Biochemist: The target is the FKBP-type PPIase domain of trigger factor from Nitrosomonas eutropha: GDRVNINYQGSLDGKNFAGGQADNYSVILGNGHLLEDFEASILGMSTGQEKTFDMTFPEDYSGKEVAGKKVTFTITLNKVEAPKLP

The starting design is a 65-residue minibinder: MSEMIRRLRERLEELHDQGFVSNADFFFFGTIFHNAATNPNYDPAIFEEARADFMKIVEKARAAQ

Predicted complex (target, then binder):
Amino acid sequence: GDRVNINYQGSLDGKNFAGGQADNYSVILGNGHLLEDFEASILGMSTGQEKTFDMTFPEDYSGKEVAGKKVTFTITLNKVEAPKLP
Amino acid sequence: MSEMIRRLRERLEELHDQGFVSNADFFFFGTIFHNAATNPNYDPAIFEEARADFMKIVEKARAAQ
């Protein structure tokens, strides 16, 4: 899949949590680098778009503050790059 | 510090590719290591706790090989 650069901010009841925010984070879509619902939200976005959505973390998530809980993410799609093959 | 974090991120990708790290944990550790590498004011206690937890996964993966 494409490589994307994103900002995101996650909150549980208005509070930040460890592992819930990043600026200028680059990941490849379709490689399992993002949670499934998080990735699905990006697939419908245009570059420069900001979107707010809710998702539930799996219970086995290492971020124990939010494992198994519904959180709200605001995500900004900064850049999309096609994969570069050798 | 940035060399150590670069090595942690590389190891995280390797273990995820090998099936030792779930998609959820890749998101957790990947976010924290990225923030530690790119934000000089990132809370070092958050980074150190995540690194210690990640090293437990590294140890388990080595024992399984």

Where do they meet?

Structural biologist: The structures and effects I describe are all computed, and none is confirmed by experiment. The binder's second helix lies across a site made mostly of target strands and loops. Binder F27 sits in a pocket lined by target Y8, L34, L35, F38, F57, Y61 and F73. On one side, binder A24, D25 and F28 meet the target loop running from P58 to G63. On the other, binder T31, H34 and N35 hydrogen bond to target Y8 and the backbones of D23 and Q21, respectively. From the first helix, binder H16 reaches target G32.

Biochemist: Call the best design so far the template. What happens in a round combining N23S, F27Y and G30P?

Structural biologist: The set is predicted to be very harmful. No reliable binding arrangement emerges, so there are no new contacts to read. In the template, binder N23 rests on target G32, F27 fills the pocket and G30 grazes target Y25. Proline could disrupt the helix, and tyrosine could bury an unpaired hydroxyl, but their effects can't be separated.

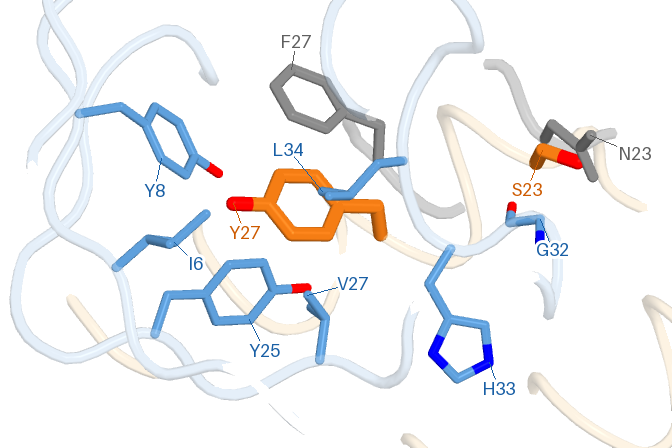
F27Y and N23S are overlaid on the earlier pose, with old side chains gray, new ones orange and target residues, including Y8, G32 and L34, blue. Throughout, dashed lines are the polar contacts of just the one model drawn; only those that persist from model to model count as bonds in the text.

Biochemist: What about N41D?

Structural biologist: It is predicted to be harmless but brings no gain, so the template stays. Neither asparagine nor aspartate keeps any contact with the target from this binder loop.

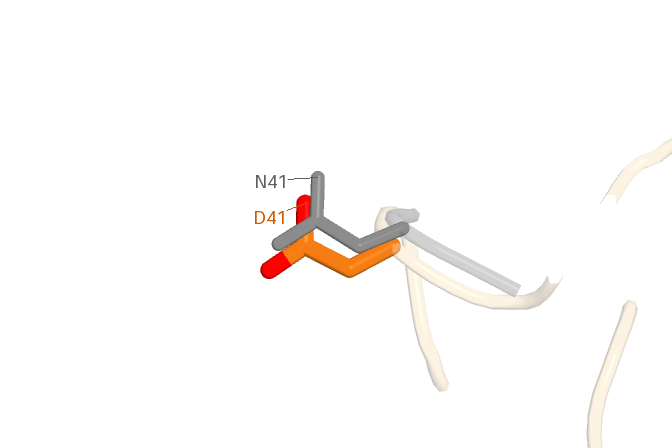
N41D is shown with no target residue close enough to draw.

Biochemist: And N23D with G30A?

Structural biologist: Strongly harmful, by the prediction. The binder no longer has a dependable placement. Aspartate would bring a charge beside target G32, and alanine a methyl group near target Y25. Either change in the second helix might be responsible.

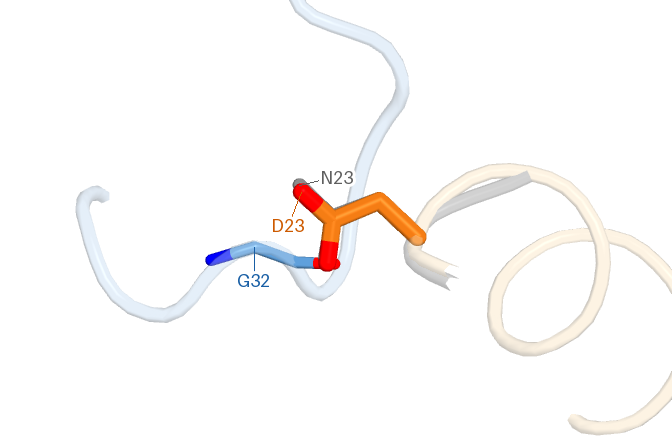
N23D is overlaid on the earlier pose beside target G32.

Biochemist: How does T31Q fare?

Structural biologist: This change is predicted to be harmful. Binder T31 hydrogen bonds to target Y8 and nestles against Y8 and G19. Glutamine bonds instead to the target's G19 backbone and, through its own backbone, to target Y25. Binder H34 and N35 gain contacts, while A24, D25 and F27 lose some. The longer side chain seems to shift the helix at the expense of its other end.

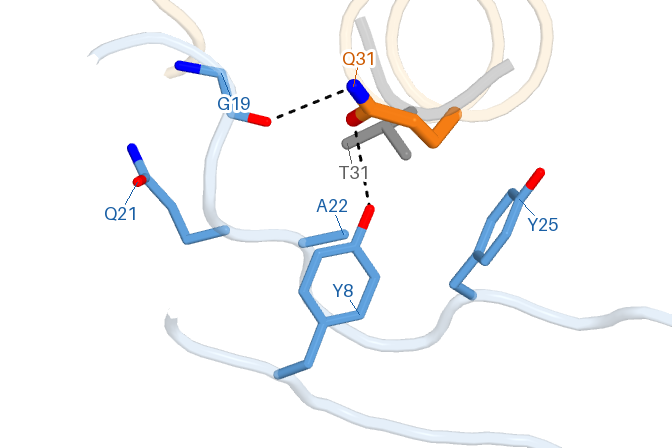
T31Q is shown among target Y8, G19 and Y25.

Biochemist: Suppose T31N comes with N35P and A45E.

Structural biologist: The prediction is harmful, and the binder's position becomes uncertain. The changes replace the residues that bond to target Y8 and the Q21 backbone, and proline may distort the second helix. Binder A45, on the third helix, has no lasting target contact, so it is a less likely cause.

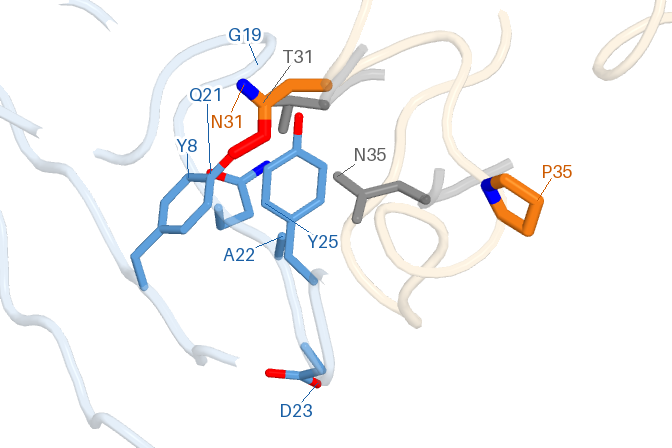
T31N and N35P appear near target Y8, G19 and Q21.

Biochemist: What does N35Y do alone?

Structural biologist: It is expected to be very harmful, leaving no trustworthy arrangement of the complex. The small amide of binder N35 bonds to the backbone of target Q21, and a bulky aromatic ring probably can't reproduce that close polar fit.

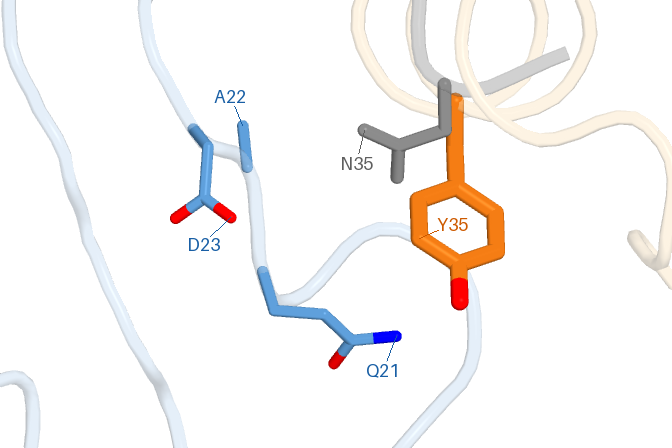
N35Y is shown beside target Q21, A22 and D23.

Biochemist: And F27Q?

Structural biologist: That is predicted to be helpful, and it enters the template. Phenylalanine touches much of the pocket's hydrophobic lining. Glutamine keeps contact with target L34 and F38 and adds a hydrogen bond to the backbone of target L35, while binder A24 also settles against L35. Even a greasy pocket has polar backbone groups, and satisfying one apparently outweighs the lost ring contacts.

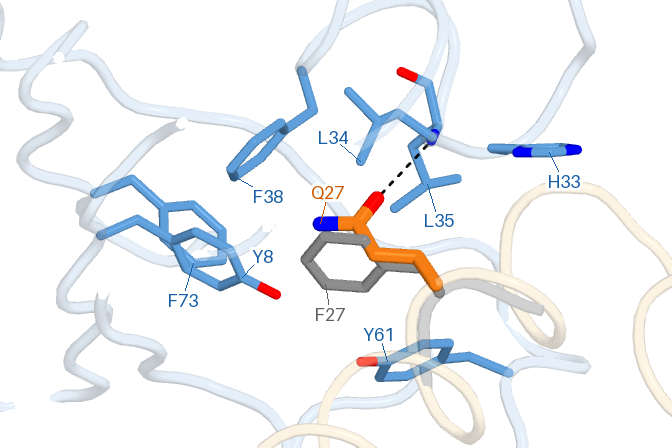
F27Q is surrounded by target residues including Y8, L34, L35 and F38.

Biochemist: What comes of H16N with I32T?

Structural biologist: Together they are predicted to be harmful. Binder H16 lies against target G32 and bonds to its backbone, whereas asparagine only brushes that loop. Binder I32 rests on target G19, which threonine scarcely reaches. Binder F28 also trades target S62 and G63 for G19, and binder T31 loses G19. Both replacements may be too short, though neither is tested alone.

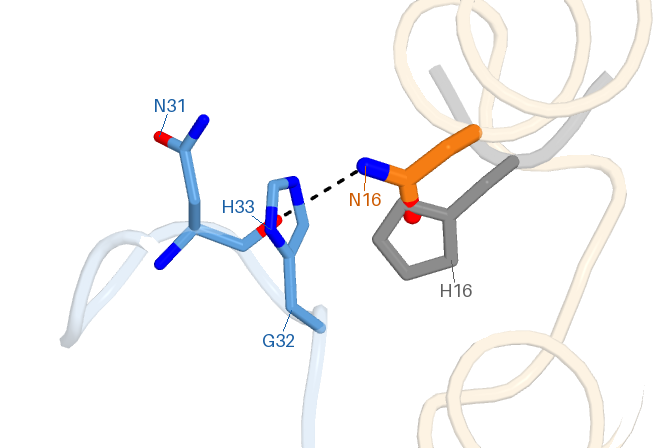
H16N is shown facing target N31, G32 and H33.

Biochemist: How about F28E and I32Q?

Structural biologist: The pair comes out as very harmful in the prediction, with no clear docking position. Binder F28 normally covers target Y61, S62 and G63, and binder I32 covers target G19. Making both polar plausibly removes a hydrophobic patch that seats the helix.

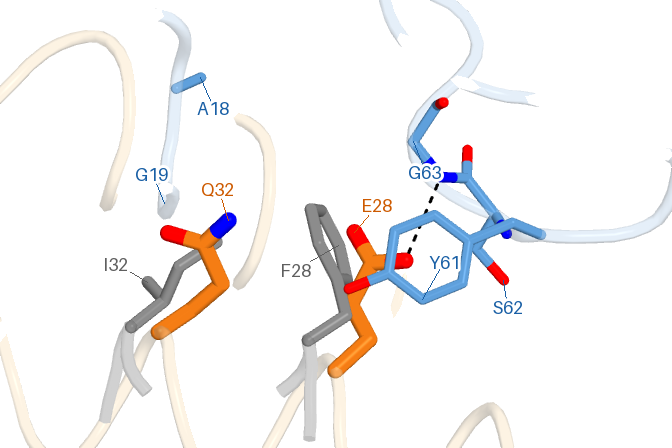
F28E and I32Q appear with target G19, Y61, S62 and G63.

Biochemist: And F28I by itself?

Structural biologist: It is predicted to be harmful. Isoleucine keeps target Y61 and reaches G19 and F57, but gives up S62 and G63. Binder F29 loses its contact with target S62 too. Hydrophobicity alone seems insufficient here, and the flat ring may match the loop better than a branched side chain.

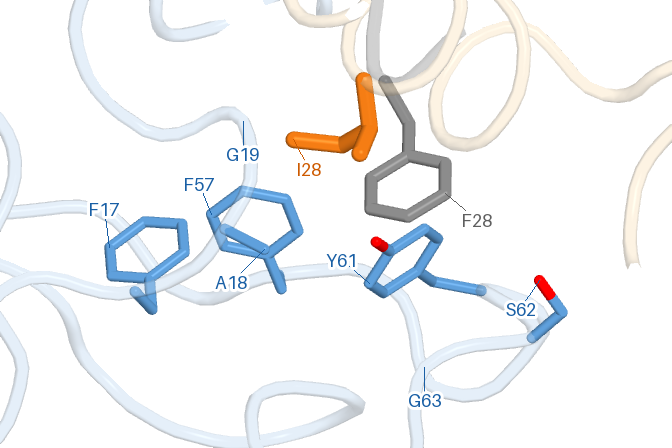
F28I is shown among target G19, F57, Y61 and S62.

Biochemist: What about a round with D25N, G30S and E49K?

Structural biologist: The combination is predicted to be helpful, and all three join the template. Binder D25 already bonds to the side chain and backbone of target S62. Asparagine keeps those bonds, adds one to the target's D60 backbone and fits against Y61 and S62. Unlike aspartate, its side chain can donate a hydrogen bond to a carbonyl. Binder S30 bonds to target Y25, which glycine hardly met, and binder F28 gains target G19. Binder position 49 stays out of the interface. The new bonds are a plausible explanation, but no single change can take the credit.

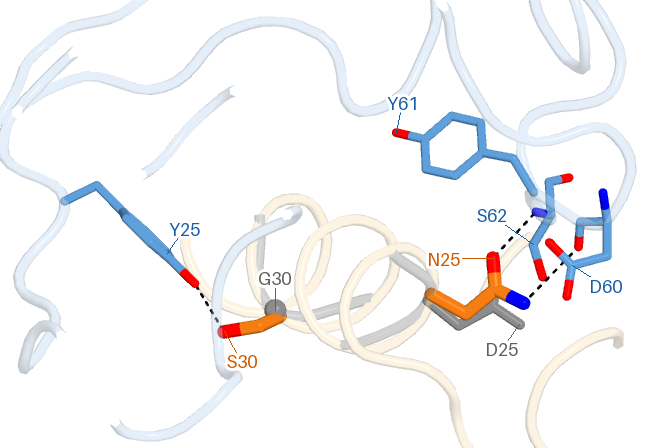
D25N and G30S are shown with target Y25, D60, Y61 and S62.

Biochemist: What follows from F28Y, T31M and I32W?

Structural biologist: A very harmful effect is predicted, and the complex has no reliable geometry. All three side chains grow where the template fits against target G19, and methionine lacks the hydroxyl that bonds to target Y8. Crowding is a reasonable guess.

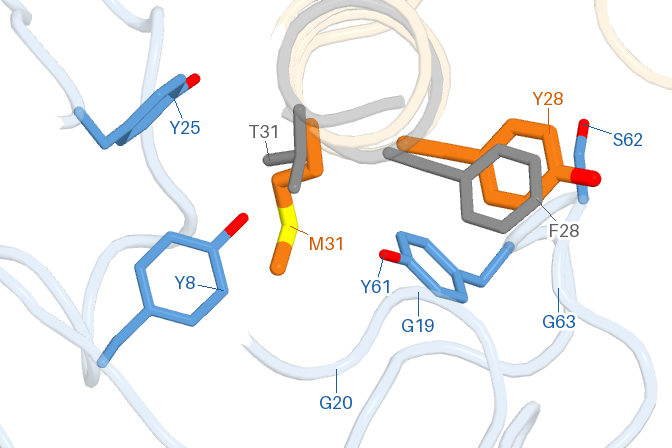
F28Y and T31M appear near target Y8, G19 and Y61.

Biochemist: And N25R?

Structural biologist: Arginine is predicted to be harmful there. It only skims target D60 and S62, losing asparagine's hydrogen bonds. Binder S22 picks up a bond to target D60, but binder Q27 loses target F38 and binder F29 loses target S62. A positive charge might seem suited to the nearby aspartate, yet the short amide's fit appears to matter more.

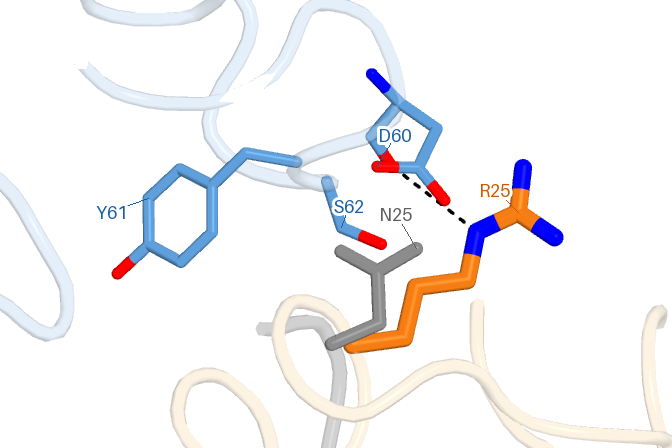
N25R is shown beside target D60, Y61 and S62.

Biochemist: What if N23S, Q27F and F28R come together?

Structural biologist: They are predicted to be severely harmful, with no convincing placement of the binder. In this template, binder N23 touches target G32 and bonds to target E36, Q27 bonds to the target's L35 backbone, and F28 lies along the target's Y61 loop. The starting design docks with phenylalanine at 27, so that reversal alone is unlikely to explain so large a drop.

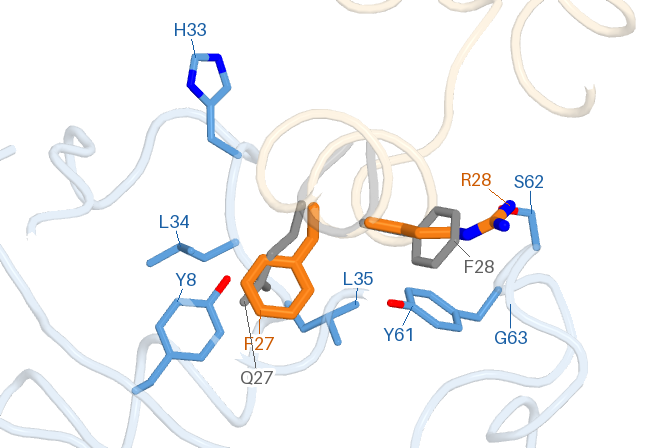
Q27F and F28R appear among target L34, L35, Y61 and S62.

Biochemist: How does F29L do?

Structural biologist: Harmful, according to the prediction. Binder F29 leans on target S62, while leucine makes no persistent contact. Binder N25 also loses its bond to the target's D60 backbone and part of its hold on S62, although binder I46 gains target A18. The ring may help keep its neighbors aligned with the loop.

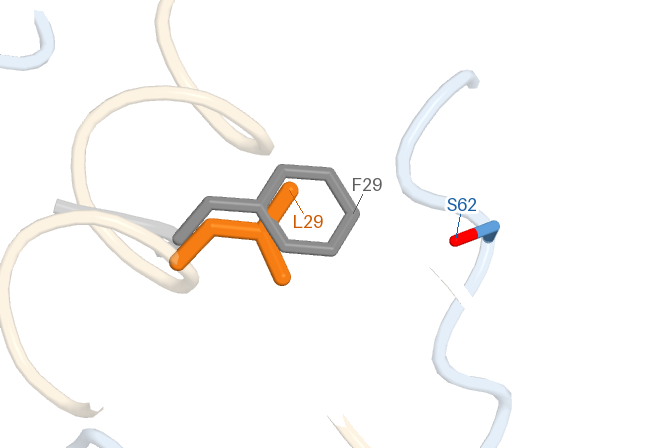
F29L is shown next to target S62.

Biochemist: What about I5T with K56E?

Structural biologist: These are predicted to be helpful, and the template takes both. They lie on the binder's first and third helices, and neither position holds a target contact before or after. The contacts don't explain this gain.

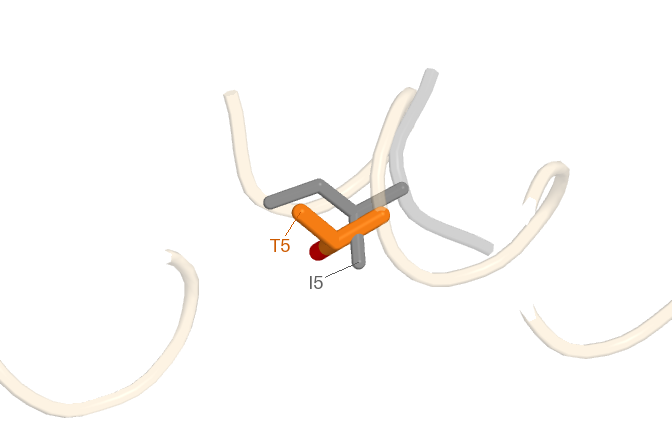
I5T is shown with no target residue within drawing range.

Biochemist: And F29W, A52K and D53E?

Structural biologist: They are expected to be harmless, without a clear benefit, so the template is unchanged. Tryptophan rests on target S62 as phenylalanine does, consistent with a preference for an aromatic ring there. Binder positions 52 and 53, on the third helix, remain outside the interface.

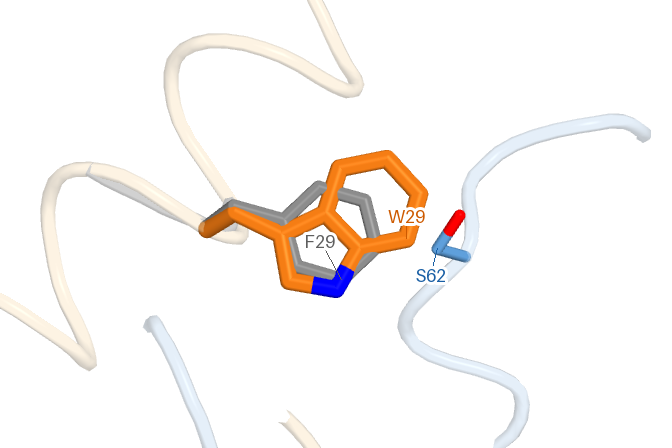
F29W is shown alongside target S62.

Biochemist: Which design comes out best overall?

Structural biologist: The one carrying I5T, D25N, F27Q, G30S, E49K and K56E, which is predicted to be far better than the start and has a confidently modelled interface: MSEMTRRLRERLEELHDQGFVSNANFQFFSTIFHNAATNPNYDPAIFEKARADFMEIVEKARAAQ

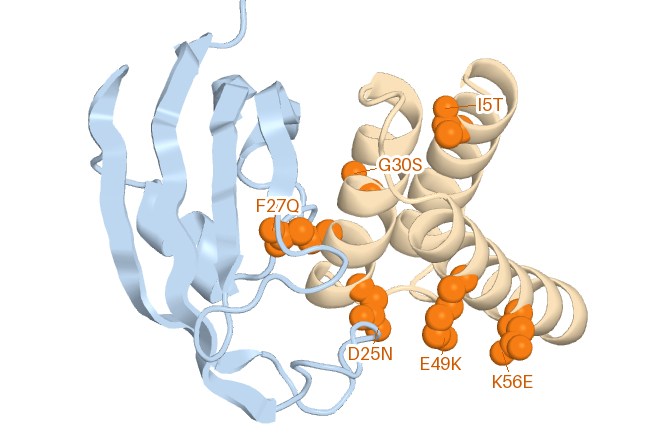
The whole final complex shows the target in pale blue, the binder in pale orange and the side chains that differ from the start as orange spheres.

Biochemist: So what does this target want from a binder?

Structural biologist: The predictions favor a helix whose polar side chains are sized to reach the target's backbone. The clearest case is binder Q27, bonding to target L35 within a hydrophobic pocket. Asparagine suits binder position 25, against target D60 and S62, and position 35, against target Q21. Small hydroxyl side chains at binder 30 and 31 pair with target Y25 and Y8, though the evidence for S30 comes from a combined change.

Around those bonds, the predictions favor phenylalanine at binder 28 and an aromatic ring at 29, both against the target's S62 loop. Binder H16, N23 and I32 look worth keeping, although they are only changed alongside other residues. Binder A24, F26 and H34 also make contacts but are untested.

They disfavor longer or bulkier side chains at binder 25, 31 and 35, and aliphatic replacements for the rings at 28 and 29. Combinations that put proline in the second helix or a charge at 28 also fare poorly, so those are best avoided too.